The target was a HEPN domain-containing protein from Bacteroidota.

Target sequence: MRQQMDEESIQALVSYRMKRAKETLHEADILIKDNCYNAAVNRLYYACYYAVIALLVKNHITAQTHDGVKQMFGMHFVLTGKIDRRYSRFYSQLFNDRMSGDYDDFLFYDEDMLSELRPLSEEFITVIENII

Starting nanobody, numbered sequentially along the chain: EVQLVESGGGLVQAGGSLRLFCAASGFAVSTARMSWLRQAPGKRREWVALIKASGSTQYADSVKDRFTISRDNAKNTVSLQMNSLKPEDTAIYFCARGLYKGDPNDDENYLYWGQGTQVTVSS

A model of the two together, with the target as the first chain:
């Protein structure tokens, strides 16, 4: 039986996760500047992920895995129309790409993709922030 | 709020030229993958051209060497110069912002769409 957090603890965790989302965007900027594109994709995924789990905990929704987080996000915010389905498509693509920096020898990201992915990631985080 | 507004459509004689414009707001075209697509009456929407953040371009075979996509970062616009127009180029032309990868013919790979502008090429 999981222990239920009080509202003060939930708000602190929401604030922390949103701060991590923004810090992780900055980490991606450093990697992009250094031409570490596969690693930057990983950081951009985590930046978006931190925003999503802030949204989930704000709404008392639990998930234990990255797949579970994506599923709960889709079910509670995308299917209900609270977040436009276009951002679900974006998050799903990024979710699939999350391991390519360190794991998948056959996936290569370039400057064009990162120049496009970075502003999309910030936009995604902003969309989530506006509904927390 | 993101908006894409197309303009420059109209009626033109075969062999003529038109220039379409797409005004973007809410994001910088310089950081985006921007496409033109078109939909002829009774046909599926098809991709025509794209410009990547780097400025590199790609074209559908049917318009290669006749159409040129370009952008003006200062005005935040994308344009499509259409030369040697044919009756089969008659369509509604749409400006769209794409995702960071994916098949440009897959409608699911576009985040935002304009309303479209009509191009009619008479014989």
């Amino acid at each position: 039986m999981r222990q239920q957090m009080d509202e003060e603890s939930i708000q602190a965790l929401v604030s922390y996760r949103m701060k991590r989302a923004k810090e992780t965007l900055h980490e991606a900027d450093i990697l992009i500047k250094d031409n570490c594109y596969n690693a930057a994709v990983n950081r951009l995924y985590y930046a978006c992920y931190y925003a999503v789990i802030a949204l989930l905990v704000k709404n008392h929704i639990t998930a234990q895995t990255h797949d579970g987080v994506k599923q709960m996000f889709g079910m509670h915010f995308v299917l209900t129309g609270k977040i436009d389905r276009r951002y679900s498509r974006f998050y799903s693509q990024l979710f699939n790409d999350r391991m390519s920096g360190d794991y998948d020898d056959f996936l290569f990201y370039d400057e064009d993709m990162l120049s496009e992915l970075r502003p999309l990631s910030e936009e995604f985080i902003t969309v989530i922030e506006n509904i927390i | 709020e993101v908006q894409l507004v197309e303009s420059g459509g109209g009626l033109v004689q075969a062999g003529g030229s038109l220039r379409l414009f797409c005004a973007a707001s809410g994001f910088a075209v310089s950081t985006a993958r921007m496409s033109w697509l078109r939909q002829a009456p009774g046909k599926r929407r098809e991709w025509v051209a794209l410009i990547k953040a780097s400025g590199s371009t790609q074209y559908a075979d049917s318009v290669k060497d006749r159409f040129t996509i370009s952008r003006d970062n200062a005005k935040n616009t994308v344009s499509l110069q259409m030369n040697s127009l044919k009756p089969e180029d008659t369509a509604i032309y749409f400006c769209a912002r794409g995702l960071y990868k994916g098949d440009p013919n897959d409608d699911e790979n576009y985040l935002y769409w304009g309303q479209g502008t009509q191009v009619t090429v008479s014989s």

Every structure and outcome described here was a computational prediction, and nothing was measured in the laboratory.

For the first variant, p.Thr31Asp in CDR1 with p.Ser56Lys in CDR2, predicted binding to the target was higher. Both original side chains had only grazed the target. Binder Asp31 now rested against target Pro119, and the longer Lys56 formed a salt bridge with target Asp112, although binder Ser54 lost its backbone hydrogen bond to that residue. The new charge pair plausibly helped, but neither edit was tested alone. Both were carried forward in the current lead.

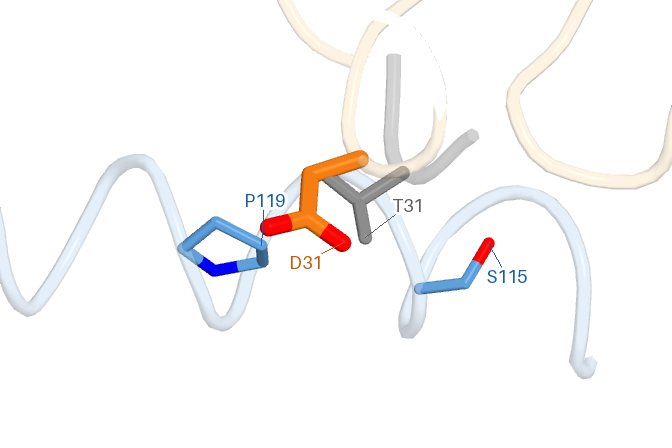
The p.Thr31Asp edit is shown with the old side chain in gray, the new one in orange, and target Ser115 and Pro119 in blue. In every panel, a dashed line is a polar contact in that particular model; only those that persist from model to model count as bonds in the text.

The next variant modeled was p.Ala32Leu in CDR1 with p.Asn109Leu in CDR3, and it appeared to impair binding. Leu32 gained packing against target Glu116, Pro119 and Leu120. Leu109, however, could not make the asparagine's hydrogen bonds to target Arg89 and Gln93, and binder Tyr100 also lost its hold on Gln93. The lost polar contacts may have outweighed the added packing, or the bulk at position 32 may itself have been costly. Neither edit was kept.

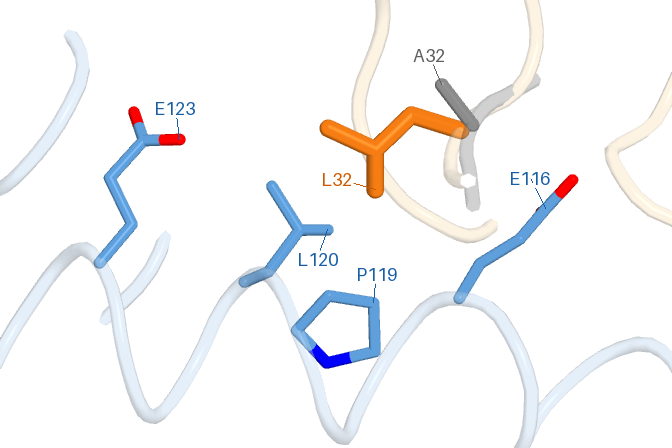
The p.Ala32Leu edit is shown with target Glu116, Pro119, Leu120 and Glu123.

Predicted affinity after p.Ser54Asn in CDR2 was reduced. Like serine, the asparagine hydrogen-bonded to target Asp112, and it also lay against that residue, while binder Lys52 ceased to do so. The larger amide may have crowded its neighbor away from the aspartate. The current lead retained serine.

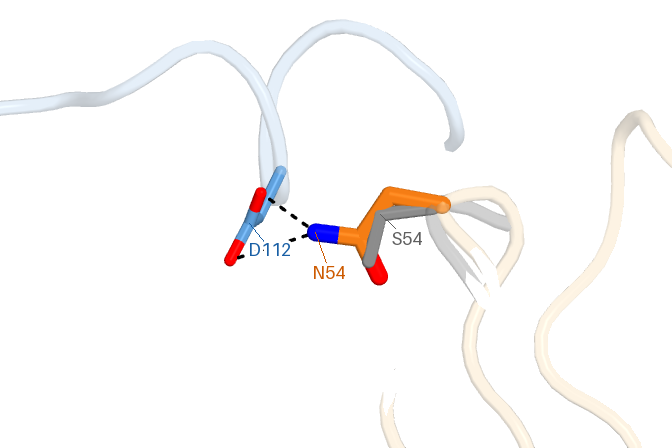
The p.Ser54Asn edit is shown beside target Asp112.

For p.Tyr100Phe with p.Leu111Met, both in CDR3, computed binding was steady. Phe100 preserved most of the ring's packing, including that against target Phe90, Met113 and Leu117, but lost the hydrogen bonds to target Asp97 and the backbone of Gln93 and Leu94. The flexible Met111 added contacts with target Phe90 and Leu120, and salt bridges shifted elsewhere. Either the tyrosine hydroxyl was dispensable or other gains offset its loss. The edits were not carried forward.

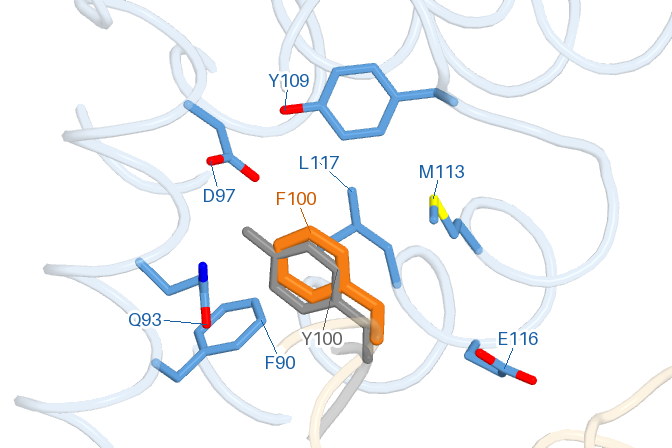
The p.Tyr100Phe edit is shown among target Phe90, Gln93, Asp97, Tyr109, Met113, Glu116 and Leu117.

When p.Ser54Thr was modeled, it appeared to enhance binding. Threonine kept the hydrogen bond to target Asp112 and added packing against target Glu111 and Asp112, while binder Lys52 gained a salt bridge to Asp112. The contrast with asparagine suggested that this CDR2 site suited a short hydroxyl side chain, with room for an extra methyl group. This variant became the current lead.

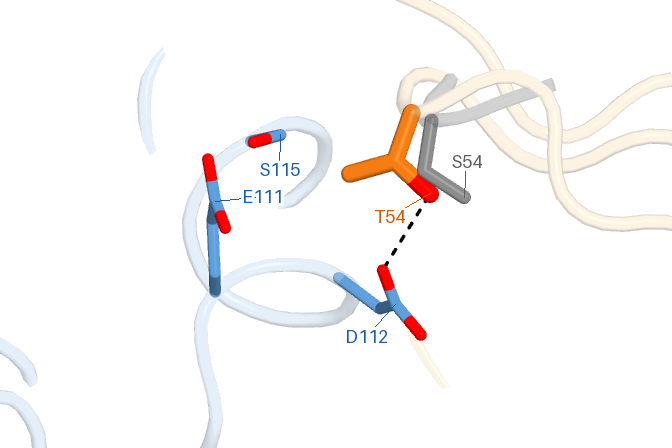
The p.Ser54Thr edit is shown with target Glu111, Asp112 and Ser115.

Expected affinity after p.Ala32Tyr and p.Tyr100Lys was greatly reduced. The binder could no longer be placed reliably, so its new contacts were unknown. Tyr100 had lain among target Phe90, Met113, Leu117 and Leu120, a largely nonpolar setting probably ill suited to a charged lysine. A tyrosine might also have been too large to replace Ala32 beside target Glu116. The effects could not be separated, and both edits were discarded.

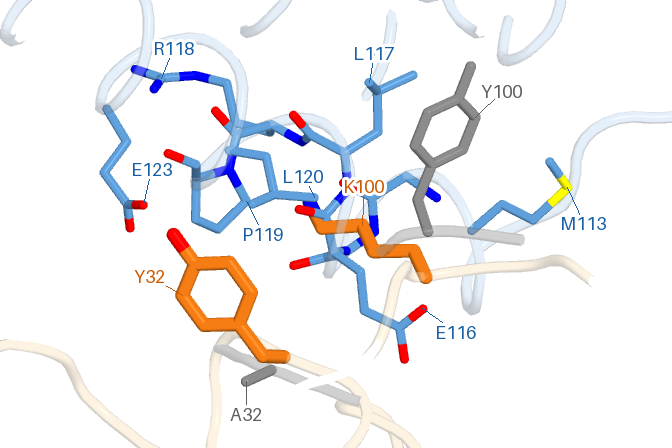
The p.Tyr100Lys and p.Ala32Tyr edits are laid onto the earlier design's pose, with target residues including Met113, Glu116, Leu117, Pro119 and Leu120.

For p.Lys52Tyr in CDR2 with p.Tyr110Asp in CDR3, predicted binding was much lower, and no trustworthy arrangement of the complex emerged. Lys52 had formed a salt bridge with target Asp112, whereas Tyr110 had only brushed target Arg86. Removing a positive charge from beside an acidic surface was a plausible cause, though Asp110 could also have disturbed its own loop. The current lead stood.

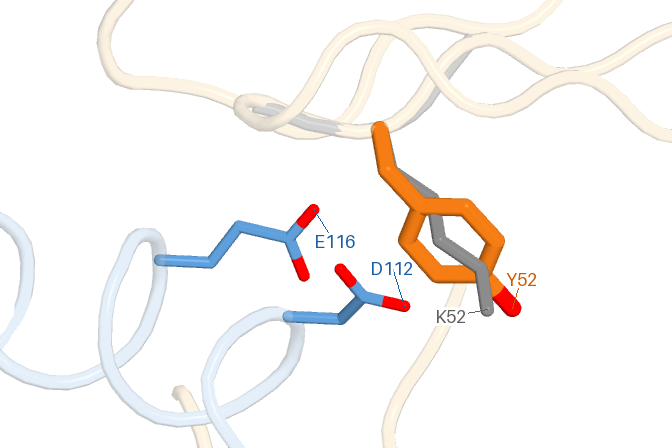
The p.Lys52Tyr edit is superimposed on the earlier design's pose, beside target Asp112 and Glu116.

The edit modeled next was p.Glu108Asp in CDR3, and it appeared to leave binding unaffected. The shorter aspartate kept the negative charge but gave up the salt bridge to target Arg85, making only marginal contact with that residue and target Arg89. The bridge therefore seemed to contribute little, as is common for charge pairs exposed to water. The edit was not retained.

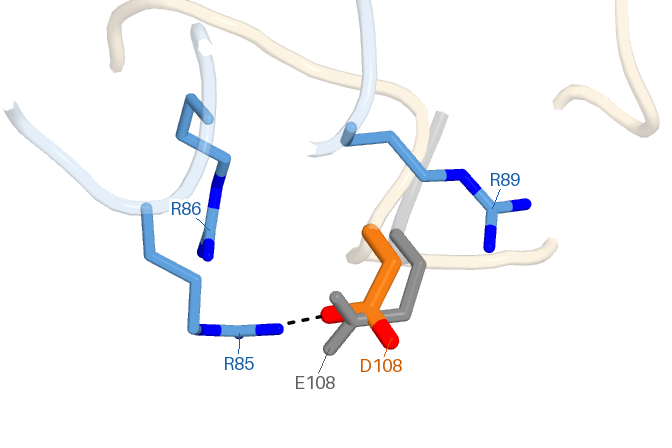
The p.Glu108Asp edit is shown with target Arg85, Arg86 and Arg89.

Computed affinity after p.Lys52Arg in CDR2 and p.Tyr112Leu in CDR3 was improved. Arg52 still lay against target Asp112 but made its salt bridge with target Glu116. Binder Leu112 lacked the tyrosine's hydrogen bond to target Tyr87 and scarcely met the target. Nearby, binder Arg97 and Leu111 gained packing against target Leu120 as Tyr100 lost it, and binder Leu99 met target Phe90. Salt bridges from binder Asp106 and Glu108 disappeared. CDR3 may have settled more favorably on the nonpolar surface, and both edits passed into the current lead.

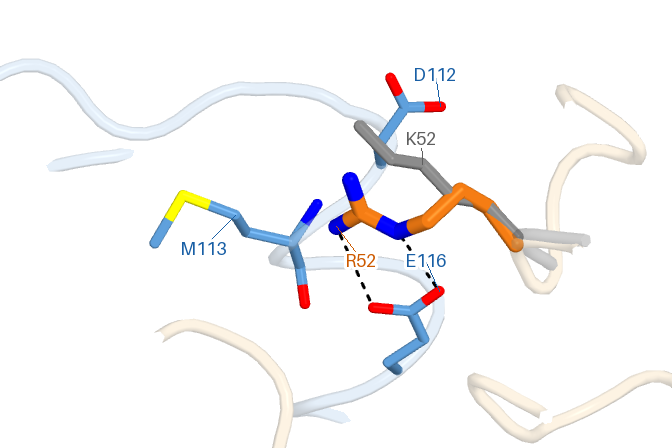
The p.Lys52Arg edit is shown with target Asp112, Met113 and Glu116.

For p.Tyr110Leu in CDR3, modeled binding was steady. Tyrosine and leucine made the same backbone hydrogen bond to target Arg89. A main-chain contact need not depend on the side chain, which probably explained why the ring could be spared. The current lead kept its tyrosine.

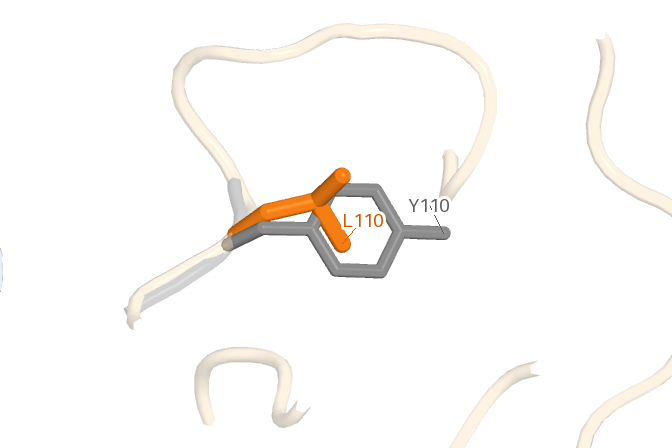
The p.Tyr110Leu edit is shown with no target residue near enough to be drawn.

A variant combining p.Tyr100Ile and p.Leu111Tyr in CDR3 was then modeled, and it appeared to impair binding severely. Its position on the target was too uncertain for contacts to be assigned. The branched isoleucine probably could not reproduce the broad packing of the Tyr100 ring, and a tyrosine may have fitted poorly where Leu111 had met target Arg86 and Leu120. Either edit could have been responsible, and neither was kept.

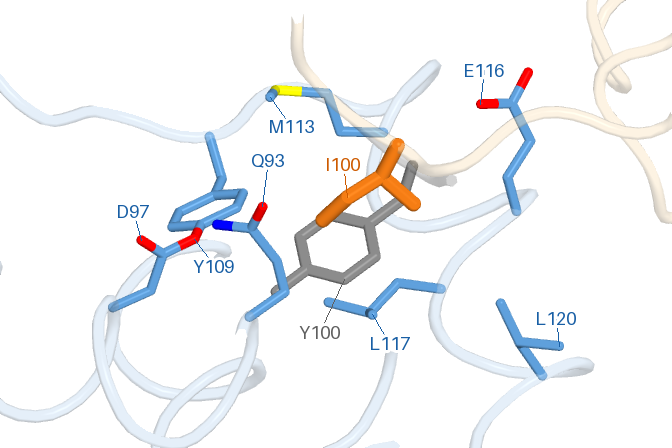
The p.Tyr100Ile edit is shown among target Gln93, Asp97, Tyr109, Met113, Glu116, Leu117 and Leu120.

Predicted affinity after p.Ala32Lys in CDR1 was sharply reduced. Although the alanine had sat near target Glu116, the lysine found no stable partner on the target. Binder Arg97 and Leu111 lost their packing against target Leu120, and binder Leu99 moved from target Phe90 to Leu120. Polar contacts gained with target Arg89 and Gln93 evidently did not compensate. The long, charged side chain seemed to have unsettled CDR3, and the edit was dropped.

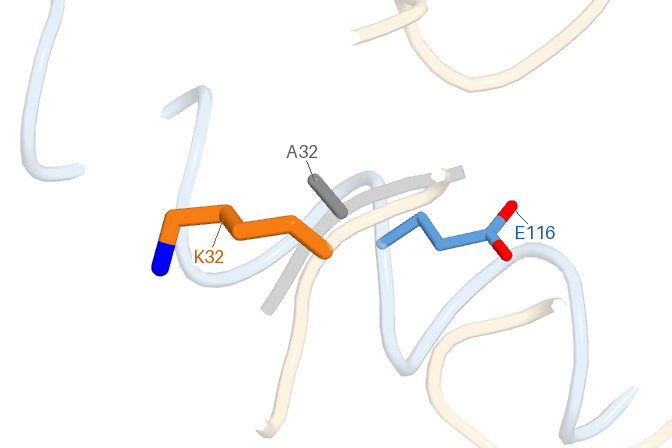
The p.Ala32Lys edit is shown beside target Glu116.

For p.Arg52Ile in CDR2 with p.Arg97Ser in CDR3, expected binding was far lower, and the complex could not be modeled with confidence. Binder Arg52 had paired with target Glu116, while binder Arg97 had paired with target Glu123 and leaned on Leu120. Neither replacement could form a salt bridge, so lost charge complementarity was a likely cause, although each arginine's share remained unknown. Both arginines stayed in the current lead.

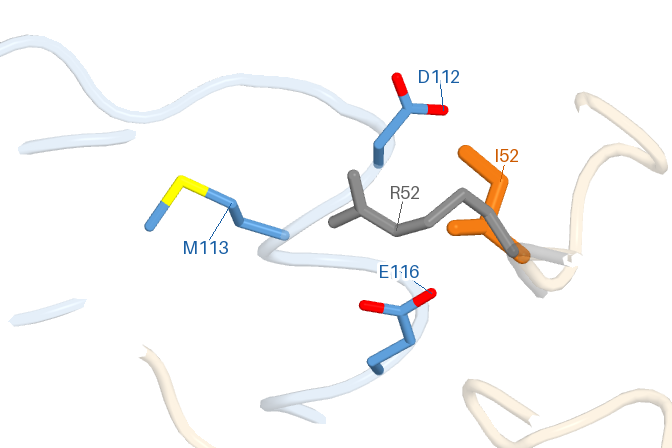
The p.Arg52Ile edit is laid onto the earlier design's pose, with target Asp112, Met113 and Glu116.

The reversion p.Arg52Lys was modeled alone and appeared to leave binding unaffected. Lysine kept the packing against target Asp112 and moved the salt bridge from target Glu116 back to Asp112. Either basic residue thus seemed adequate, which suggested that the earlier gain from the paired edits owed more to p.Tyr112Leu than to p.Lys52Arg. Arginine was retained.

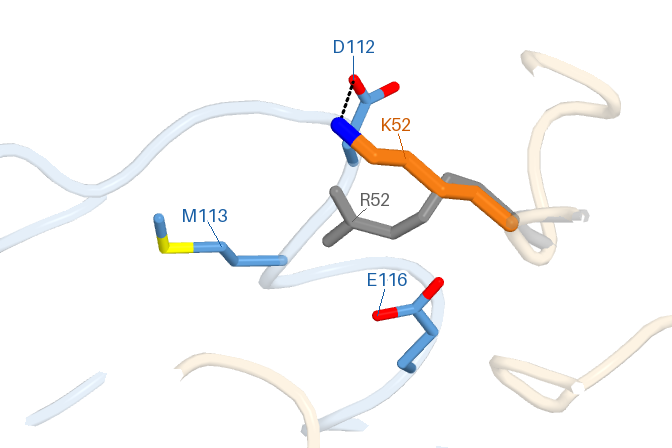
The p.Arg52Lys edit is shown with target Asp112, Met113 and Glu116.

Computed affinity after p.Thr54Glu in CDR2 was greatly reduced. Glutamate exchanged the threonine's hydrogen bond to target Asp112 for one to target Ser115, and placed its carboxylate close to those of target Glu111 and Asp112. Repulsion among these like charges probably outweighed the new contact. The edit was discarded.

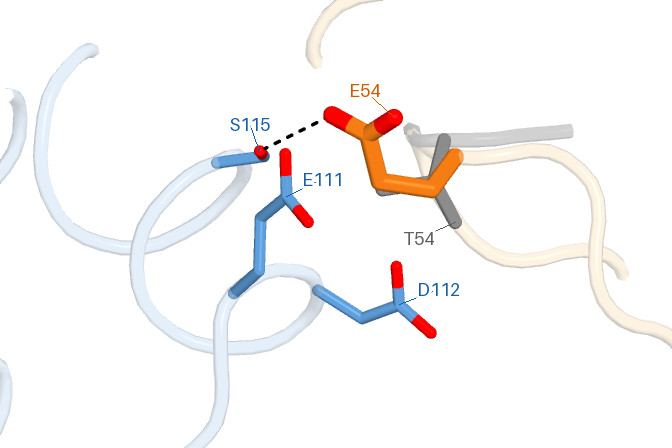
The p.Thr54Glu edit is shown with target Glu111, Asp112 and Ser115.

For p.Lys101Arg with p.Leu112Ile, both in CDR3, predicted binding was steady. Arg101 preserved the lysine's salt bridge to target Asp97 and its packing against target Gln93 and Met113, adding a backbone hydrogen bond to Gln93. Ile112 met target Arg86 more fully than leucine had. These conservative edits brought extra contacts without evident benefit and were not carried forward.

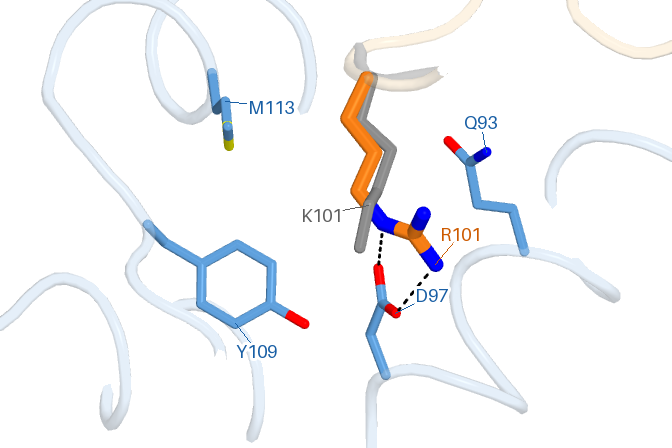
The p.Lys101Arg edit is shown with target Gln93, Asp97, Tyr109 and Met113.

The best design overall therefore carried p.Thr31Asp, p.Lys52Arg, p.Ser54Thr, p.Ser56Lys and p.Tyr112Leu. Its interface was modeled with confidence, and its predicted binding was far better than that of the starting nanobody.

Final sequence: EVQLVESGGGLVQAGGSLRLFCAASGFAVSDARMSWLRQAPGKRREWVALIRATGKTQYADSVKDRFTISRDNAKNTVSLQMNSLKPEDTAIYFCARGLYKGDPNDDENYLLWGQGTQVTVSS

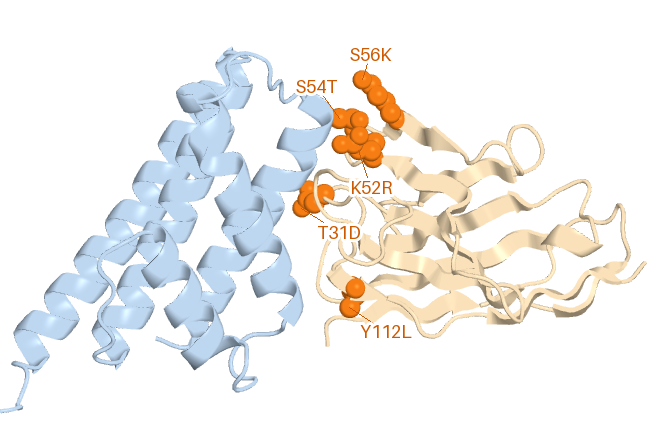
The whole final complex is shown with the target in pale blue, the binder in pale orange, and the side chains that differ from the start as orange spheres.

Taken together, the predictions favored a binder whose CDR3 covered the nonpolar helical surface formed by target Phe90, Met113, Leu117 and Leu120. An aromatic ring at binder position 100 lay at its center, supported by Leu99 and a nonpolar residue at 111. Around this core they favored basic binder residues facing target acids: lysine or arginine at 52 for Asp112 or Glu116, Lys56 for Asp112, Arg97 for Glu123, and lysine or arginine at 101 for Asp97. Threonine was the preferred residue at binder position 54, and an aliphatic side chain seemed preferable to tyrosine at 112. Binder Asp31 was accommodated, while positions 108 and 110 tolerated aspartate and leucine, respectively.

The predictions disfavored asparagine and especially glutamate at binder position 54. Every variant that enlarged Ala32 also fared worse, although only lysine was tested alone. Losing the ring at binder position 100, or the positive charge at 52 or 97, accompanied large predicted losses, always alongside a second edit. Additional contacts were not enough in themselves, and the favored designs kept the nonpolar core seated while complementing the target's acidic residues.